Client: My target has a proline, Pro64, on an exposed loop, and I'm told a binder can be built around it. What am I looking at?

Consultant: The target is annotated as homogentisate 1,2-dioxygenase from an alphaproteobacterium, though the chain may be only one domain of it. Pro64 sits in a loop with Leu62 and Gln63, beside Ala66 and Thr67. Around them lie greasy Leu61, a negative charge at Glu49, a positive one at Arg153, and polar Ser152. None of the binders we discuss has been made or tested in a laboratory; their structures and their binding effects are all predictions.

Client: Here are my two starting sequences.
Target: MRAGFLACLILAASTGGALAEDGCERFAWPVDRERELFSDGFVAGVASESALPRDGVFALLLQPVATVIYMVPPERGRDDGLGGLVTLEWISAGRYQITLSADAWVDAVQNERRLVPVAASSRPDCPGIRQSIQFDVQNQPLTLQFGGAAVSRLNIAVLRAR
Starting binder: MTKKELYRLLMKLFDEYLEEHAEPEEREYVFEHMIDFMNENWAKFDEELEKEDLSDEELRQRVREFFDELVNSADFKGLFEKYIEEYNEENQ

Here is the predicted structure of the unmutated complex.
Amino acid sequence: MRAGFLACLILAASTGGALAEDGCERFAWPVDRERELFSDGFVAGVASESALPRDGVFALLLQPVATVIYMVPPERGRDDGLGGLVTLEWISAGRYQITLSADAWVDAVQNERRLVPVAASSRPDCPGIRQSIQFDVQNQPLTLQFGGAAVSRLNIAVLRAR
Amino acid sequence: MTKKELYRLLMKLFDEYLEEHAEPEEREYVFEHMIDFMNENWAKFDEELEKEDLSDEELRQRVREFFDELVNSADFKGLFEKYIEEYNEENQ
């Protein structure tokens, strides 16, 4: 969908002037909370391989995937680009959406096993948000692993799904 | 030595540089904004090292030499000064 990135908005009428179209409302579930949190000012940077006390919003500082010590090694063919991991020491059981500012693969890990994604949604046309993935998590520490990114700073929001 | 250990050595050297050349309140900002630059240069350095068969001691020395050249480069100095100035302008 790279063609969808073009700002080729056809202004069909003079009634509204130029309409800025973004795709944020076209995610399969709302990401308005994540948009607000990412733009609210300060999103704290966190080094890879760190632990955080609980779910929330942060920016993960990424490094070459080959240099990351993953809890569960990524599958073959997923060793390119930038990546990292972070552990949330506390998270209540439930469905969460992991929302990212850029493209990256995501593995959610509990009890040293990858969780199966419930659903995933991505948009090339939502400023500040590229994708959102839902997981059902248990009341156990949650490790989020990332890779394949082209950016070194990834904004991440871990919010309970509505 | 693994790529993981070499990268950690590079980042340790960068942390030490910030301790010496940046005020405590500036360090996190500079680190976060220069990580792209560090990762790009790491990738070139890592590719160069894969062409050679070096001992652990030689690898550690090469990382230190690489870092020394990097911090004396015009690109590094320009970015370092830029981000120090940005931090101080935003936090007067």
How does the binder sit?

Consultant: In the model, two of its helices do the work. On the first, Lys4 and Tyr7 lie against the loop around Thr67, and Arg8 pairs with the target's Glu49. On the second, Phe31 and Glu32 cover Leu61, Glu32 also pairs with Arg153, Asp36 and Asn39 hydrogen-bond around Ser152 and Leu62, and Trp42 rests on Pro64 and Thr67.

Client: Start with A43I, next door to Trp42. Does it confer improved recognition of the target?

Consultant: Yes, recognition is predicted to improve, so A43I is carried forward. The binder's Ala43 has no steady contact with the target, while Ile43 rests against Pro64. The likely reason is size: the larger greasy side chain covers a greasy residue that alanine is too short to reach.

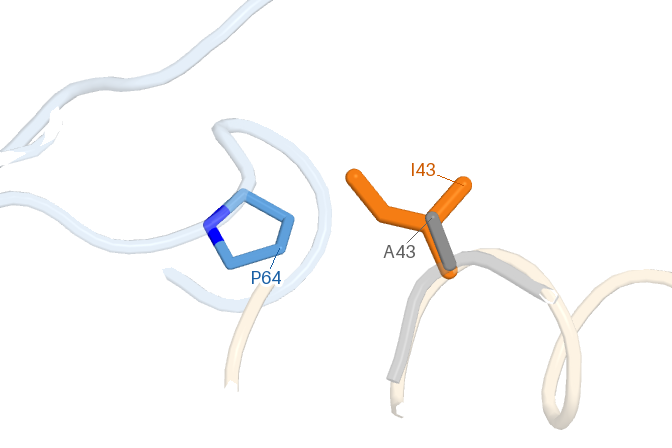
Close-up of A43I, with the old side chain in gray, the new one in orange and the target's Pro64 in blue. These views use one predicted model apiece and draw its polar contacts as dashes; the text counts only contacts that most of the models share.

Client: Next, K4Q + I35L, one mutation on each helix. Is predicted binding increased, decreased or unchanged?

Consultant: Increased, and by a large margin; both mutations are kept. Lys4 touches Thr67, Val68 and Ile69 on the target, and Gln4 keeps only Thr67 and Ile69. Ile35 merely grazes Leu62 and Ser152, whereas Leu35 sits firmly against Leu61 and Ser152. Elsewhere, the binder's Asn39 gains contact with Leu82 and Arg8 loses Ile69. The firmer greasy contact at Leu61 may help, but the mutations arrive together, so neither can claim the gain.

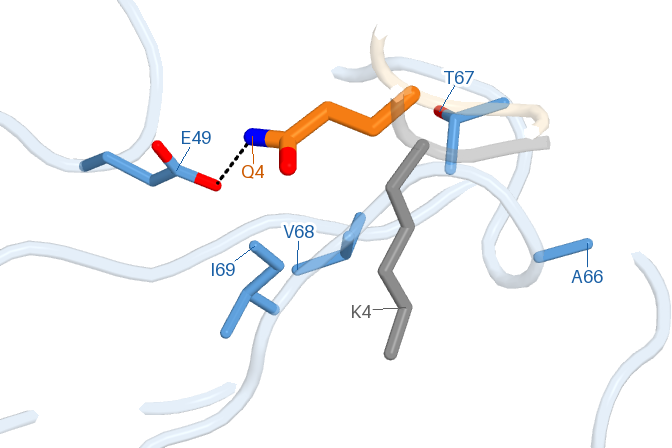
Close-up of K4Q beside the target's Glu49, Ala66, Thr67, Val68 and Ile69.

Client: Now Y7A + E32K. Does this leave the binder binding better or worse than the best design so far?

Consultant: Much worse, by prediction, so the best design so far stands. Tyr7 lies across the target's Gln63, Pro64 and Thr67, and Glu32 covers Leu61 while pairing with Arg153. The variant has no reliably modelled placement, so there are no new contacts to compare. On charge alone, Lys32 would face Arg153 with like against like, but this pair can't tell us which mutation does the damage.

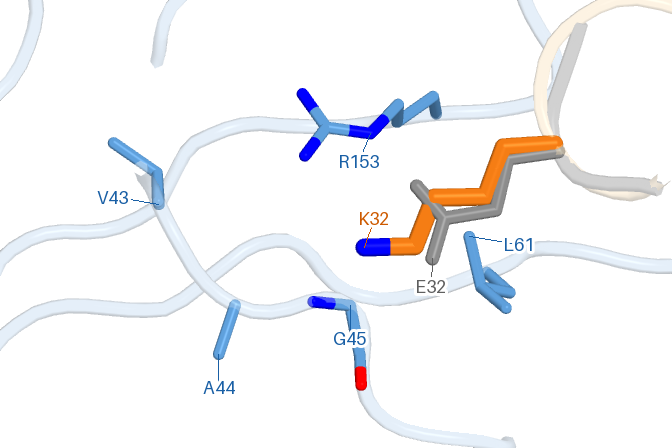
Close-up of E32K, laid onto the earlier design's pose, near the target's Val43, Ala44, Gly45, Leu61 and Arg153.

Client: Then take E32N alone. Is binding to the target enhanced?

Consultant: No, it is predicted to be greatly diminished, and Glu32 stays. Asn32 still touches Leu61, but the salt bridge to the target's Arg153 is gone. Asparagine carries no charge, so losing that pairing is the likely cause. With only one mutation here, the loss belongs to position 32.

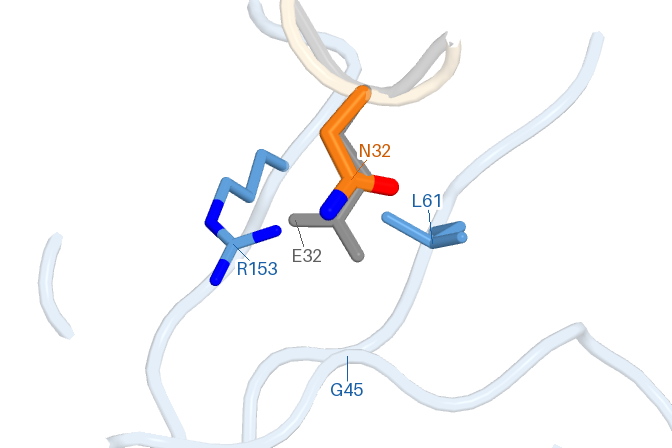
Close-up of E32N with the target's Gly45, Leu61 and Arg153.

Client: What about Y7R + N39Q? Does it improve binding?

Consultant: No, the prediction is that it makes binding far worse, and neither mutation is kept. Tyr7 has its contacts with Gln63, Pro64 and Thr67 to lose. Asn39, on the second helix, hydrogen-bonds to Ser152 and to the backbone of Leu62, and touches Leu82. The model finds no dependable placement for the variant. Arginine swaps an aromatic ring for a charge, which may suit Pro64 poorly, but the blame can't be divided between the two positions.

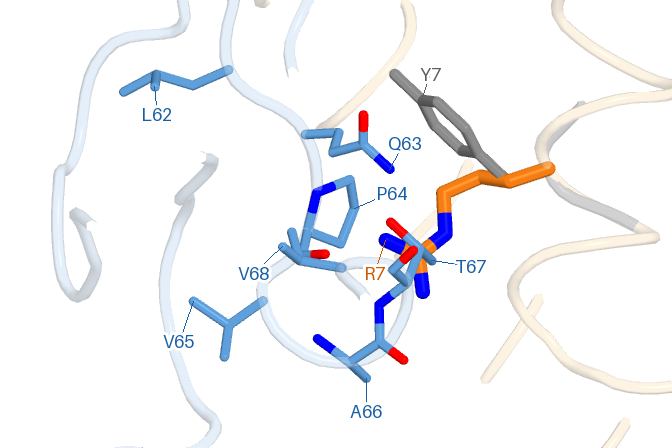
Close-up of Y7R, laid onto the earlier design's pose, near the target's Leu62, Gln63, Pro64, Val65, Ala66, Thr67 and Val68.

Client: Isoleucine is at least greasy. Does the Y7I + L35V variant show enhanced affinity over the best design so far?

Consultant: No, its predicted affinity is greatly diminished, and the best design so far is unchanged. The binder is modelled in a different place: Ile7 now touches the target's Glu89, Trp90 and Pro141, and Val35 touches Arg54 and Trp90, instead of Leu61 and Ser152. Greasiness without the aromatic ring may not be enough to hold the original site, though Val35 could share the blame.

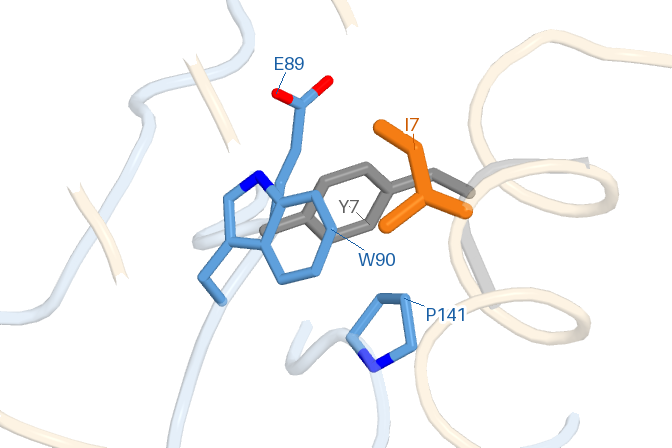
Close-up of Y7I, with the old binder laid onto the new pose, near the target's Glu89, Trp90 and Pro141.

Client: Y7G, then, with nothing else altered. Does recognition improve?

Consultant: No, recognition is predicted to worsen sharply, so Tyr7 remains. Glycine has no side chain to offer Gln63, Pro64 or Thr67, and the model no longer places the binder with any confidence. This variant isolates position 7: removing the tyrosine is costly by itself. Glycine also tends to loosen helices, which could add to the harm.

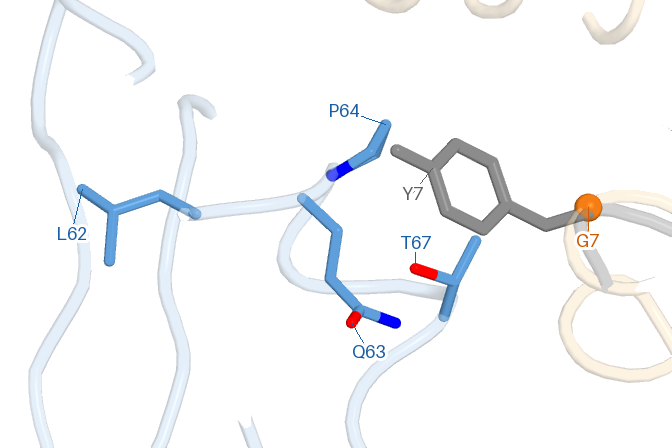
Close-up of Y7G, laid onto the earlier design's pose, near the target's Leu62, Gln63, Pro64 and Thr67.

Client: Move to K3E + D36A. Increased, decreased or unchanged?

Consultant: Decreased, according to the prediction, and both mutations are dropped. Residue 3, near the start of the first helix, only grazes Ala66 and Thr67 either way. Asp36, on the second helix, hydrogen-bonds through its side chain to Ser152 and to that residue's backbone; Ala36 just brushes Ser152. Alanine can't make side-chain hydrogen bonds, which probably accounts for much of the loss, though K3E isn't ruled out.

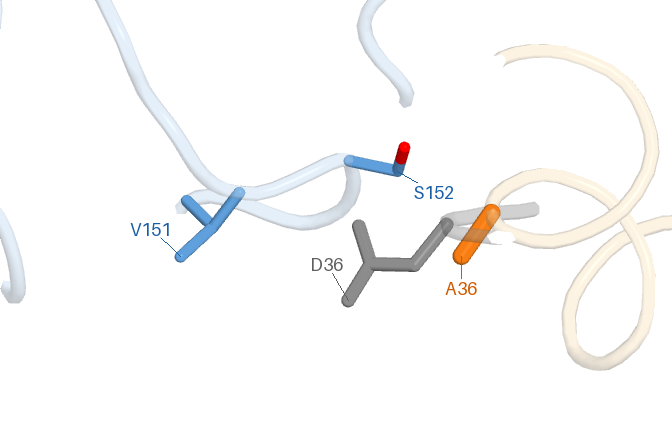
Close-up of D36A with the target's Val151 and Ser152.

Client: And a bulkier greasy residue there, in D36V + I43V? Better or worse?

Consultant: Much worse, by prediction; Asp36 and Ile43 both stay. Val36 only skims Ser152, and the hydrogen bonds are gone. Val43 is a looser fit on Pro64 than Ile43. Gln4 does pick up a hydrogen bond to the backbone of the target's Ala66, evidently too little to compensate. Valine, like alanine, has no polar group for Ser152, but the shorter side chain at 43 may contribute too.

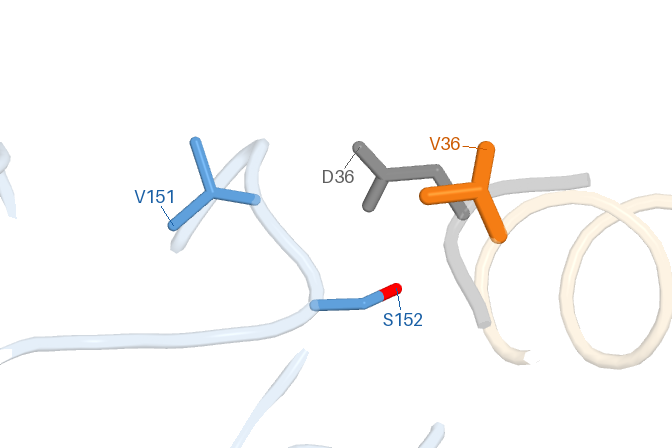
Close-up of D36V with the target's Val151 and Ser152.

Client: Consider E28Q + W42F, both on the second helix. Is binding enhanced?

Consultant: Yes, enhanced in the prediction, and both mutations join the best design so far. Trp42 touches only Pro64 by this stage, while Phe42 touches Pro64 and Thr67. Glu28 grazes Gly45, and Gln28 grazes Gly45 and Leu61. Phenylalanine keeps an aromatic face in a smaller side chain, which may sit better here, but the gain belongs to the pair.

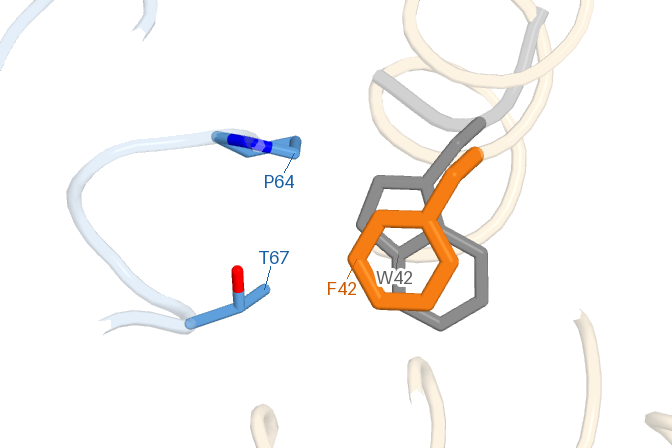
Close-up of W42F with the target's Pro64 and Thr67.

Client: Does E26Q, early in the second helix, improve binding?

Consultant: No, it's predicted to be roughly neutral, and it isn't adopted. Neither Glu26 nor Gln26 has a steady contact with the target. Removing a charge here probably matters little because the position lies outside the interface.

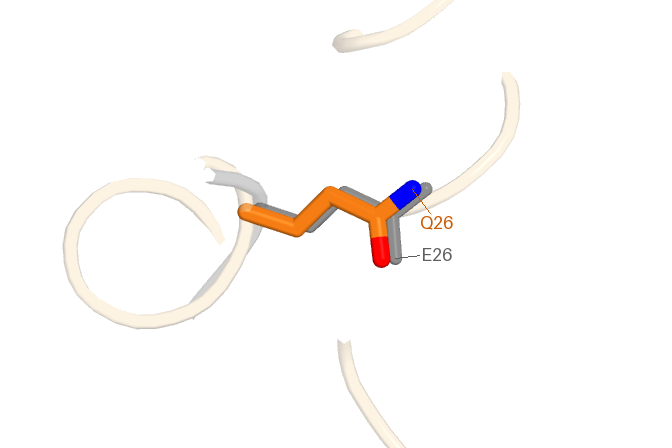
Close-up of E26Q, where no target residue is close enough to be drawn.

Client: E23L + E47K: one in the loop before that helix, one further along it. Is the affinity enhanced?

Consultant: No, the predicted affinity is comparable, and the best design so far keeps both glutamates. Neither position has a steady target contact before or after. Even a change from negative to positive at 47 makes no visible difference, presumably for want of a partner.

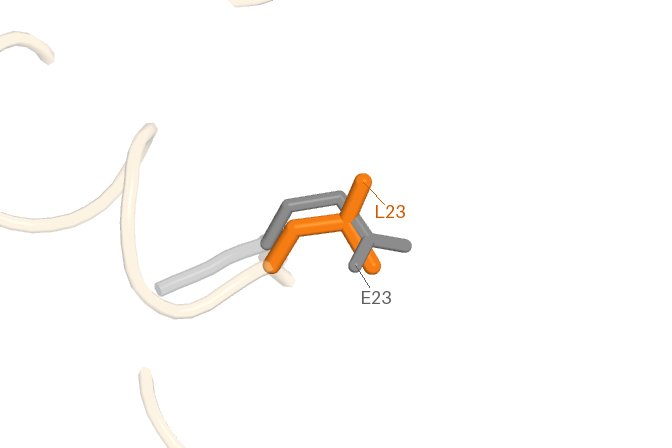
Close-up of E23L, where no target residue is close enough to be drawn.

Client: Back to position 42 with F42L. Does recognition improve?

Consultant: No, recognition is predicted to worsen, so Phe42 stays. Phe42 touches Pro64 and Thr67; Leu42 holds on to Pro64 alone. Leucine is greasy but lacks the flat aromatic ring, and that, with the lost contact, is the likely reason. Nothing else changes in this variant, so the loss is position 42's.

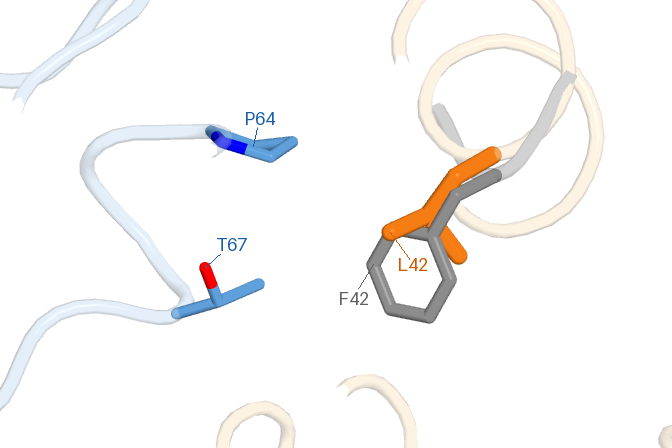
Close-up of F42L with the target's Pro64 and Thr67.

Client: How would you classify Y7L + Q28N?

Consultant: As decreased, and heavily so, in the prediction; neither is kept. Tyr7 has its full set of contacts with Gln63, Pro64 and Thr67 at stake, whereas Gln28 only grazes Gly45 and Leu61. The variant gets no trustworthy placement. Leucine's missing ring is the likelier culprit, given what glycine does alone at position 7, but Q28N isn't tested separately.

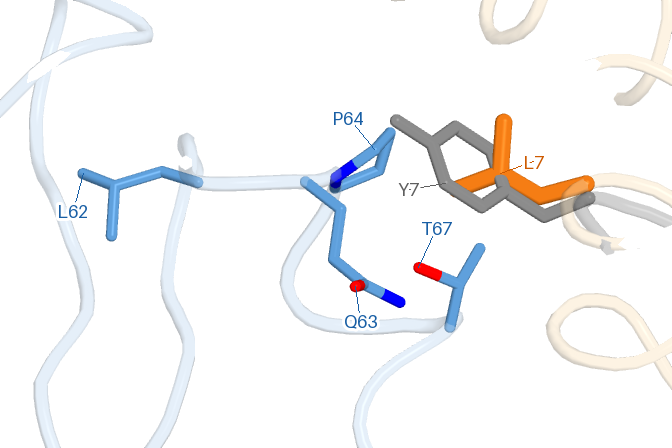
Close-up of Y7L, laid onto the earlier design's pose, near the target's Leu62, Gln63, Pro64 and Thr67.

Client: And E32F + N39E: better or worse than the best design so far?

Consultant: Far worse, by prediction, and both are rejected. Glu32 pairs with the target's Arg153, and phenylalanine has no charge to do so. Asn39 hydrogen-bonds to Ser152 and the backbone of Leu62 and touches Pro64 and Leu82; glutamate brings a negative charge there. The model can't settle the variant's pose, so the two effects can't be separated.

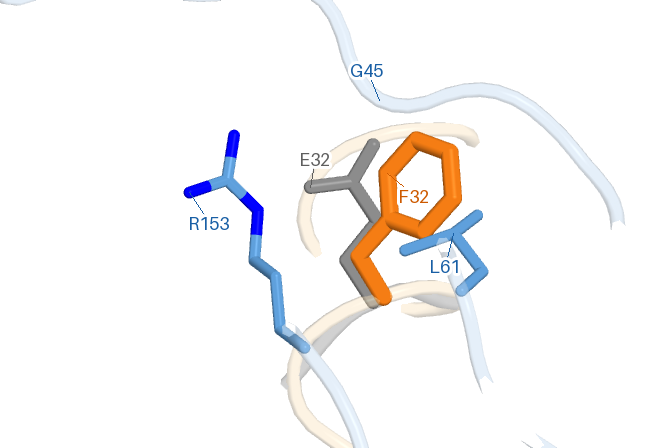
Close-up of E32F, laid onto the earlier design's pose, near the target's Gly45, Leu61 and Arg153.

Client: Finally, K3N + Q4R on the first helix. Is binding enhanced?

Consultant: No, it's essentially unaltered in the prediction, so Lys3 and Gln4 stay. Arg4 gains a salt bridge with the target's Glu49 and a hydrogen bond to the backbone of Thr67, still touching Thr67 and Ile69. But Asn3 only grazes Ala66, where Lys3 rests firmly, and Asn39 loses Pro64. Gains and losses may cancel; Arg8 already pairs with Glu49, too.

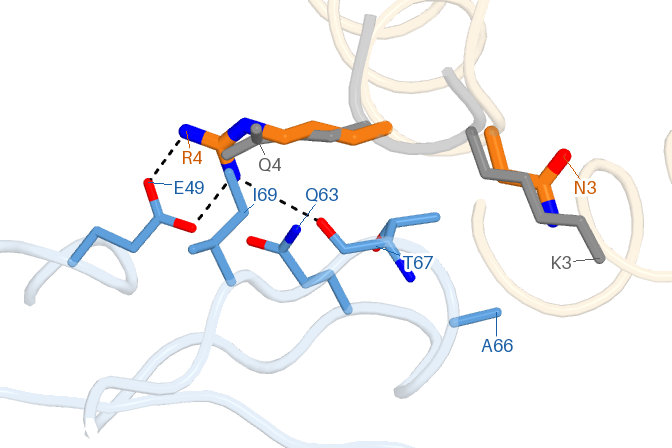
Close-up of Q4R and K3N with the target's Glu49, Gln63, Ala66, Thr67 and Ile69.

Client: So which design comes out on top?

Consultant: The one carrying K4Q, E28Q, I35L, W42F and A43I, predicted to bind far better than the starting binder.
Final binder: MTKQELYRLLMKLFDEYLEEHAEPEERQYVFEHMLDFMNENFIKFDEELEKEDLSDEELRQRVREFFDELVNSADFKGLFEKYIEEYNEENQ

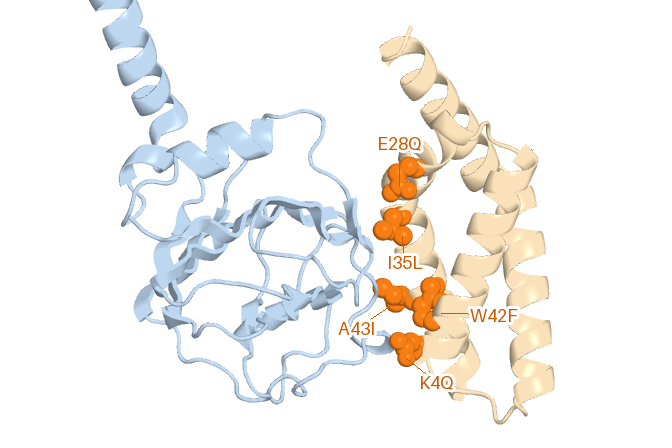
The whole final complex, with the target in pale blue, the binder in pale orange and the side chains that differ from the start as orange spheres.

Client: What does this target want from a binder?

Consultant: The predictions favor a tyrosine at position 7, over Gln63, Pro64 and Thr67: all five replacements fare far worse, although only glycine is tested alone. They favor glutamate at 32, touching Leu61 and pairing with Arg153; keeping the greasy contact without the charge isn't enough.

At 36, they favor aspartate to hydrogen-bond with Ser152, and advise against small or greasy replacements, though both come with other mutations. Asn39 looks worth keeping for its hydrogen bonds, but its replacements always accompany changes at 7 or 32, so that case is weaker.

Against Pro64, they favor an aromatic at 42, with phenylalanine better than leucine, and isoleucine rather than alanine at 43. Leucine at 35 and glutamine at 4 belong to a strong pair whose shares are unknown. Arg8, facing Glu49, and Phe31, on Leu61, look useful but are never varied. Changes at 23, 26 and 47, away from the target, are expected to gain little.